Interviewer: The target is a bacterial limonene-1,2-epoxide hydrolase: MSTDPTKTAMTFFGHWNTGHIDEAIAMLSEVVLYDNVPFPNIVGRENVRKFHRDFGIGTTFTVDWTVTQIAAAGNVVLNERLDVFLHEGGGKIILPVMGTLTVVEGAITVWRDYFDPSDFNRQLALIGK

The starting minibinder is: MPLFDLIMEGLEARPPDATEDQLTARAYEVARRRLQPKRFEEIGQVVELLVIIAVFVRQVRAQ

Co-folded model of the target and the binder:
């Protein structure tokens, strides 16, 4: 049964934004391609889960990944966001992102994000550890 | 404590003139010690990404 890809995408980011990490991960295909374009990609839903957990999403960071523009082209959802990562100590990363999500039979099969890695790394380096 | 934080802690302890190769080797050493050998191999792509990020962050902090 087809699902509305745009609604799927909004639900997905909503789960991240409300700290419902397990629900967000459950929307990914078991063999999802997670492509942070500036970095090596990750394959597999459980590896995506481990990456976010090991980075600290849901523990040392909470997120507010706000969709600012969205449009579907068939089963691919083009989405511009402003991604905020809030560190428990008060520091933030604020990162403009342009992404695509591919939705097949209600599951996200590709999660691809374009962003400036130098900007991300610089902001991360300012957060006290 | 998330694995990324442990890697960063290990890299912060290195001298400011540590090379990228030295930082990378240290980062993998920390991850390997934290993760038993079997798990380290099972999540290698996750470890690799965390190491890449941690080394970049450490190098920026040293500037």
């Amino acid at each position: 049964m087809s699902t509305d890809p745009t609604k799927t995408a909004m639900t997905f980011f909503g789960h991240w934004n409300t700290g419902h990490i397990d629900e967000a991960i459950a929307m990914l295909s078991e063999v999802v391609l997670y492509d942070n374009v500036p970095f090596p990609n990750i394959v597999g839903r459980e590896n995506v889960r481990k990456f976010h957990r090991d980075f600290g999403i849901g523990t040392t960071f909470t997120v507010d990944w706000t969709v600012t523009q969205i449009a579907a082209a068939g089963n691919v959802v083009l989405n511009e966001r402003l991604d905020v990562f809030l560190h428990e100590g008060g520091g933030k990363i604020i990162l403009p992102v342009m992404g695509t999500l591919t939705v097949v039979e209600g599951a996200i099969t590709v999660w691809r994000d374009y962003f400036d890695p130098s900007d991300f790394n610089r902001q991360l380096a300012l957060i006290g550890k | 404590m998330p694995l990324f934080d442990l890697i960063m802690e290990g890299l912060e302890a290195r001298p400011p003139d540590a090379t990228e190769d030295q930082l990378t080797a240290r980062a993998y050493e920390v991850a390997r010690r934290r993760l038993q050998p079997k798990r380290f191999e099972e999540i290698g792509q996750v470890v690799e990404l965390l190491v890449i990020i941690a080394v970049f962050v450490r190098q920026v902090r040293a500037q």

Every structure and binding outcome here comes from computation, with nothing measured. What does the binder mutation L3K do?

Designer: L3, in the binder's first helix, rests against target D54, and their backbones share a hydrogen bond. Lysine brings a large predicted loss. No reliable pose remains, so a positive charge near that aspartate apparently cannot replace leucine.

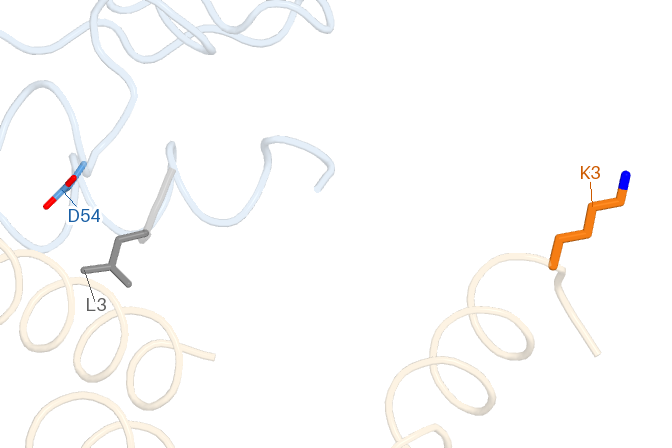
L3K is overlaid on the earlier pose near target D54, with the old side chain gray, the new orange and the target blue. The close-ups each come from a single predicted structure, whose polar contacts are dashed; a bond that most other predictions lack is treated as absent in the text.

Interviewer: What about F4V/R61L?

Designer: Binder F4 touches target F55 and L124, while binder R61 hydrogen-bonds to the target backbone at A125 and I127. The variant comes out behind in the prediction. Valine keeps the backbone bond to target D54 but loses L124, and leucine merely touches A125. Either change could be responsible, and new contacts from binder M8 and V57 seem not to compensate.

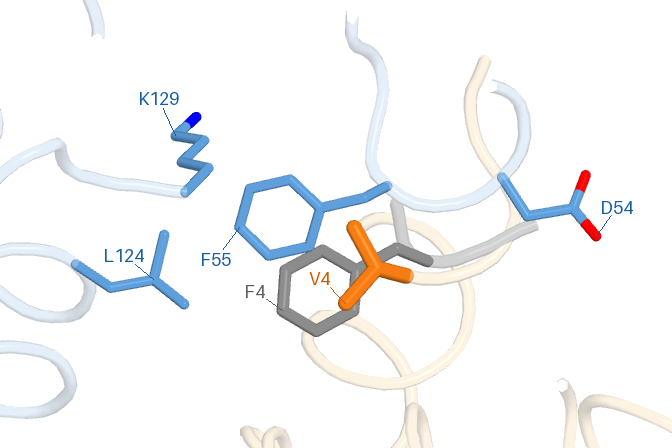
F4V is shown with target D54, F55 and L124.

Interviewer: And L49D/L50I, in the third helix?

Designer: Binder L49 sits against target F39, I42 and F51, and binder L50 against target F51 and F55. The pair is predicted to weaken binding greatly, leaving the placement uncertain. Burying a charge among hydrophobic residues is a likely cause, though isoleucine may contribute.

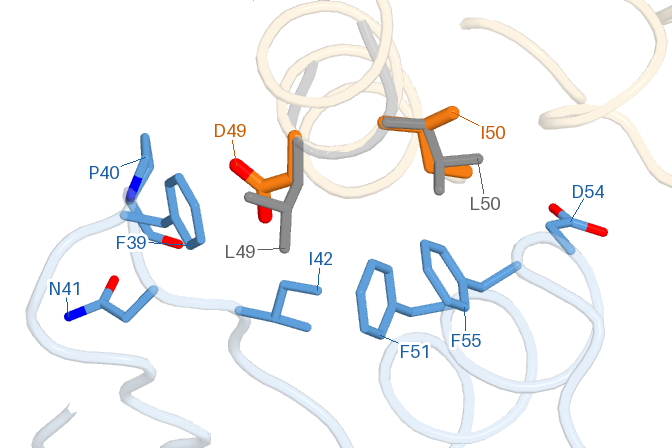
L49D/L50I is overlaid near target F39, I42, F51 and F55.

Interviewer: How does F4L/V46L fare?

Designer: Binder F4 reaches target F55 and L124, and binder V46 nestles among target N47, K50 and F51. This falls far behind in the prediction, without a dependable pose. Both replacements are hydrophobic, which suggests that shape matters at one or both sites.

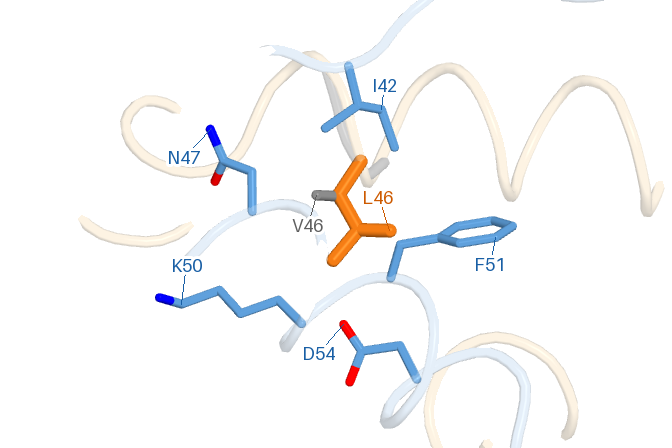
V46L is overlaid near target N47, K50 and F51.

Interviewer: What happens with F4D/L49P?

Designer: Both original residues lean on target phenylalanines, F55 and the F39 and F51 pair respectively. The predicted loss is large, and the complex is unresolved. Aspartate may suit its oily surroundings poorly, and proline may disrupt the third helix.

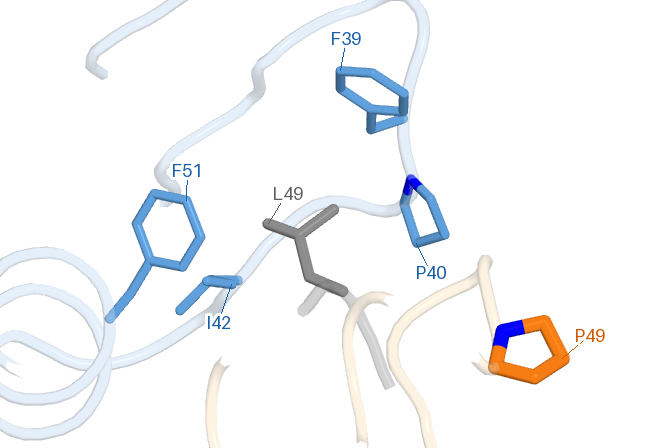
L49P is overlaid near target F39, I42 and F51.

Interviewer: What about L3H?

Designer: This again replaces the leucine beside target D54. Predicted binding weakens sharply, with no trustworthy pose. Taken with lysine, histidine suggests that the position prefers a nonpolar side chain despite its acidic neighbor.

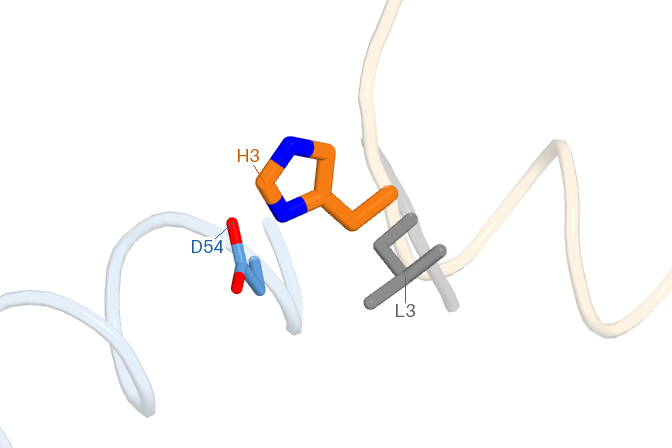
L3H is overlaid near target D54.

Interviewer: And I53Q/V57L?

Designer: Binder I53 meets target F39 and F51, and binder V57 meets target L124 and A125. The prediction puts this variant far behind and cannot place it reliably. Glutamine may be too polar for the aromatic patch, or leucine too long for its site.

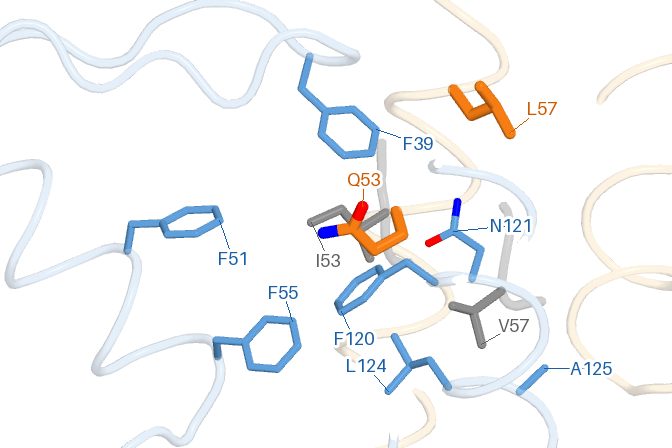
I53Q/V57L is shown with target F39, F51, L124 and A125.

Interviewer: What does L3Y/F4Q do?

Designer: Both original residues bond to target D54 through the backbone, with the phenylalanine also covering target F55 and L124. A large predicted loss follows, with no settled pose. Backbone bonds may depend on the side chains that position them, though the mutations cannot be judged separately.

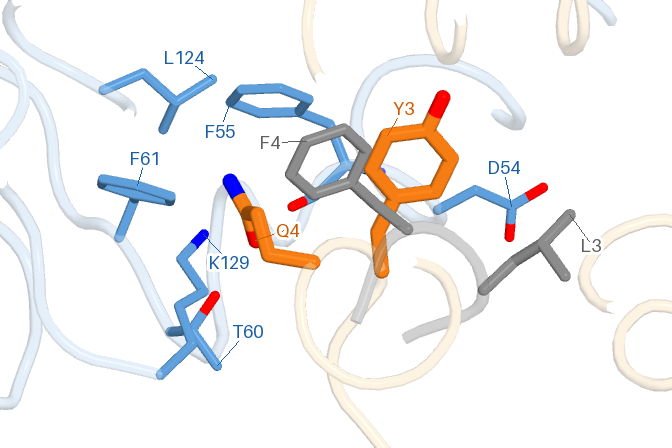
L3Y/F4Q is overlaid near target D54, F55 and L124.

Interviewer: How about L50E alone?

Designer: Binder L50 lies against target F51 and F55. Glutamate is predicted to weaken binding greatly, and no convincing arrangement emerges. It probably pays for putting a charge against aromatic rings, close to the acidic target D54.

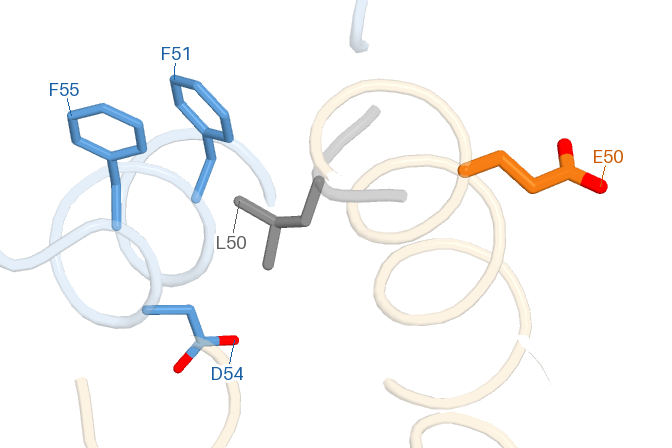
L50E is overlaid near target F51, D54 and F55.

Interviewer: And R39K?

Designer: Binder R39, in the third helix, has no lasting contact with the target. Lysine comes out ahead in the prediction, so this variant replaces the start as the running best. Lysine makes no lasting contact either, so the contacts leave the gain unexplained.

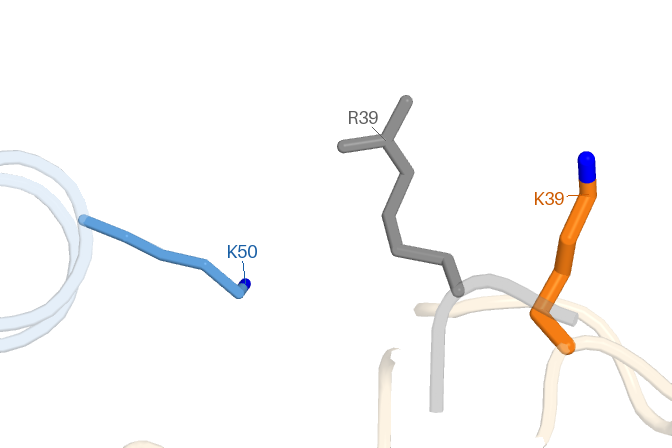
R39K is shown with target K50.

Interviewer: On that background, what does L50G/V57I do?

Designer: Binder L50 now touches target F51, D54 and F55, and binder V57 still touches target L124 and A125. The predicted loss is large, and the pose becomes uncertain. Glycine removes a hydrophobic side chain and can loosen a helix, a plausible cause, although isoleucine's share is unknown.

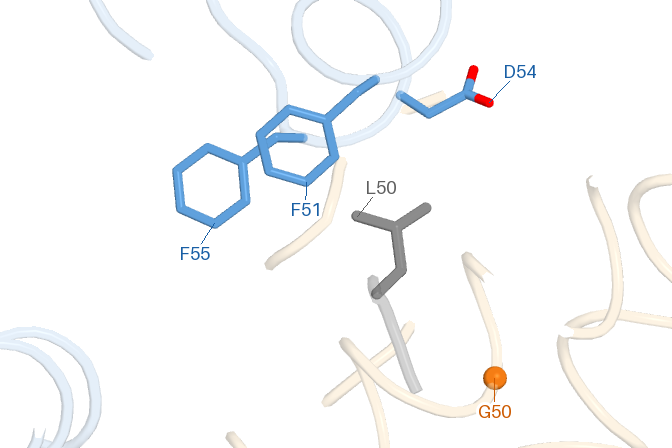
L50G is overlaid near target F51, D54 and F55.

Interviewer: What about Q45T/L49I?

Designer: Binder Q45 touches target I42 and hydrogen-bonds to the target V43 backbone, while binder L49 covers target F39, I42 and F51. The pair lands far behind in the prediction, lacking a credible pose. Threonine may be too short for that bond, and both replacements branch near the backbone, which helices tend to disfavor.

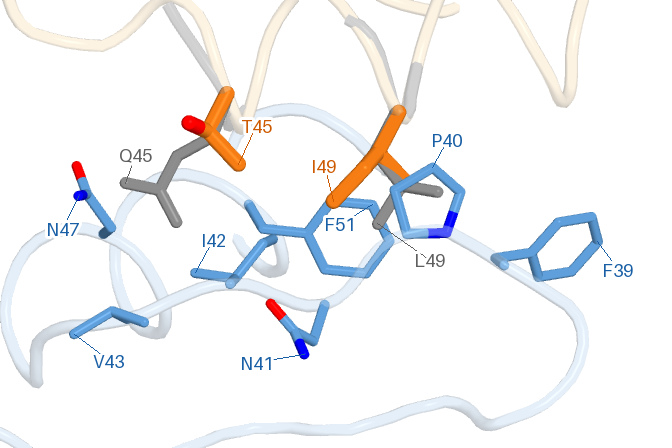
Q45T/L49I is overlaid near target F39, I42, V43 and F51.

Interviewer: How does R14L/I43D fare?

Designer: In the running best, neither binder R14, in a loop, nor binder I43, in the third helix, consistently touches the target. The pair gives a predicted gain, and both mutations carry forward. The aspartate forms a salt bridge with target K50, which may outweigh repulsion from nearby target D54. The leucine has no steady contact, but could still contribute.

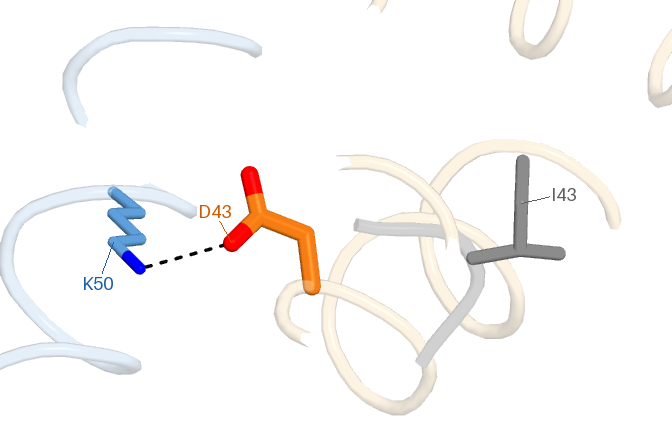
I43D is shown with target K50, the old binder overlaid on the new pose.

Interviewer: And Q36G/F56G?

Designer: Binder Q36 is a loop residue with no regular target contact, while binder F56 touches target F39 and N121. This is predicted to strengthen binding and becomes the running best. Binder G56 only grazes N121, but binder I53 gains target F120 and binder V57 gains target N121. Removing the ring may let the helix settle closer, though the loop mutation could also matter.

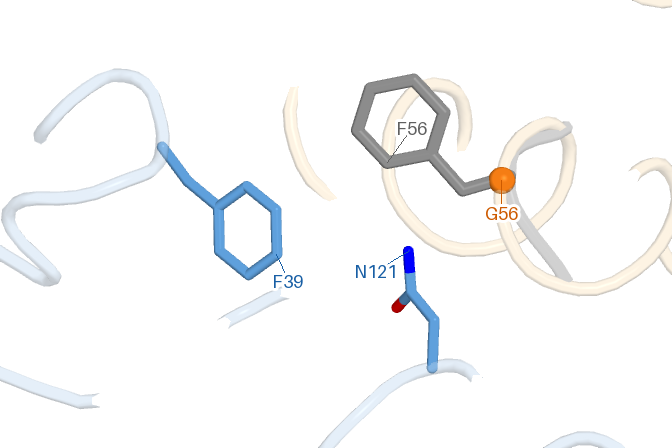
F56G is shown with target F39 and N121.

Interviewer: What does L49F do?

Designer: Binder L49 still occupies the patch of target F39, I42 and F51. The prediction is essentially level, so leucine stays. Phenylalanine keeps those partners and adds target N36, while binder I53 picks up target F55. The site seems to accept a larger hydrophobic residue without rewarding it.

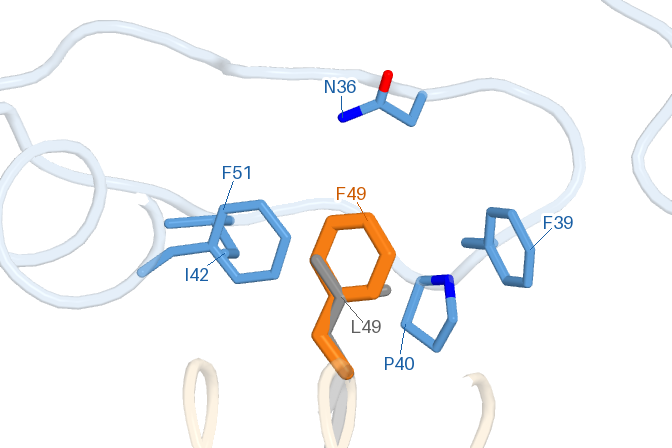
L49F is shown with target N36, F39, I42 and F51.

Interviewer: And F4S/G56L?

Designer: Binder F4 lies against target F55 and L124, and binder G56 hardly reaches target N121. The variant comes out behind in the prediction. Serine hydrogen-bonds to the target backbone at D54 and F55 but gives up the ring's packing, while leucine presses against N121. The lost ring, the restored bulk or both could explain it.

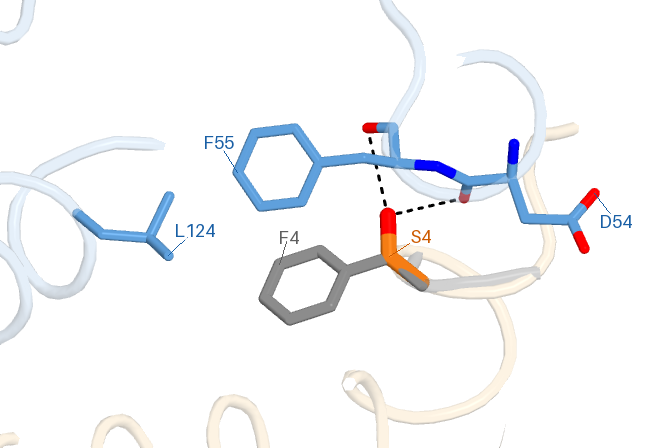
F4S is shown with target D54, F55 and L124.

Interviewer: Which design ranks highest overall?

Designer: The one carrying R14L/Q36G/R39K/I43D/F56G, which is far ahead of the start in the prediction and has a confidently modelled interface: MPLFDLIMEGLEALPPDATEDQLTARAYEVARRRLGPKKFEEDGQVVELLVIIAVGVRQVRAQ

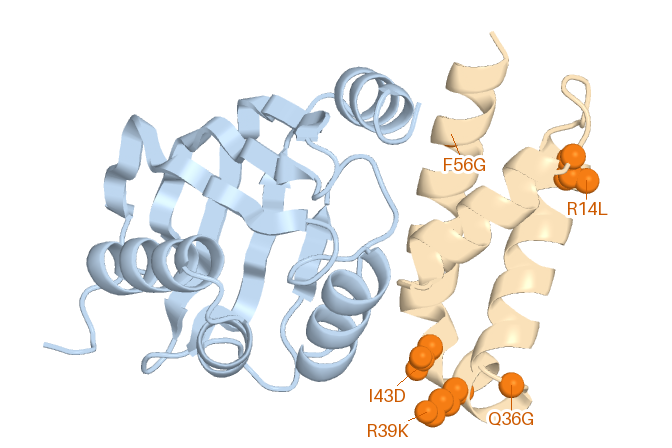
The final complex has the target pale blue, the binder pale orange and the changed side chains as orange spheres.

Interviewer: What does this target want from a binder?

Designer: The predictions favor a hydrophobic helix face, with binder V46, L49, L50, I52 and I53 covering the patch around target F39, I42, F51 and F55, and binder V57 against target L124 and A125. They favor keeping binder L3 and F4, whose backbones bond to target D54. The best design also retains binder Q45 and R61, long polar side chains that reach the target backbone.

An acid at binder position 43, facing target K50, and a tiny residue at binder position 56 look favorable, though each arrives with a second mutation. Lysine is preferred at binder position 39 for unclear reasons. The predictions argue against polar replacements at binder position 3, and against charge or helix breakers at binder positions 49 and 50. Even conservative swaps on the hydrophobic face call for caution, since several appear in pairs with large predicted losses.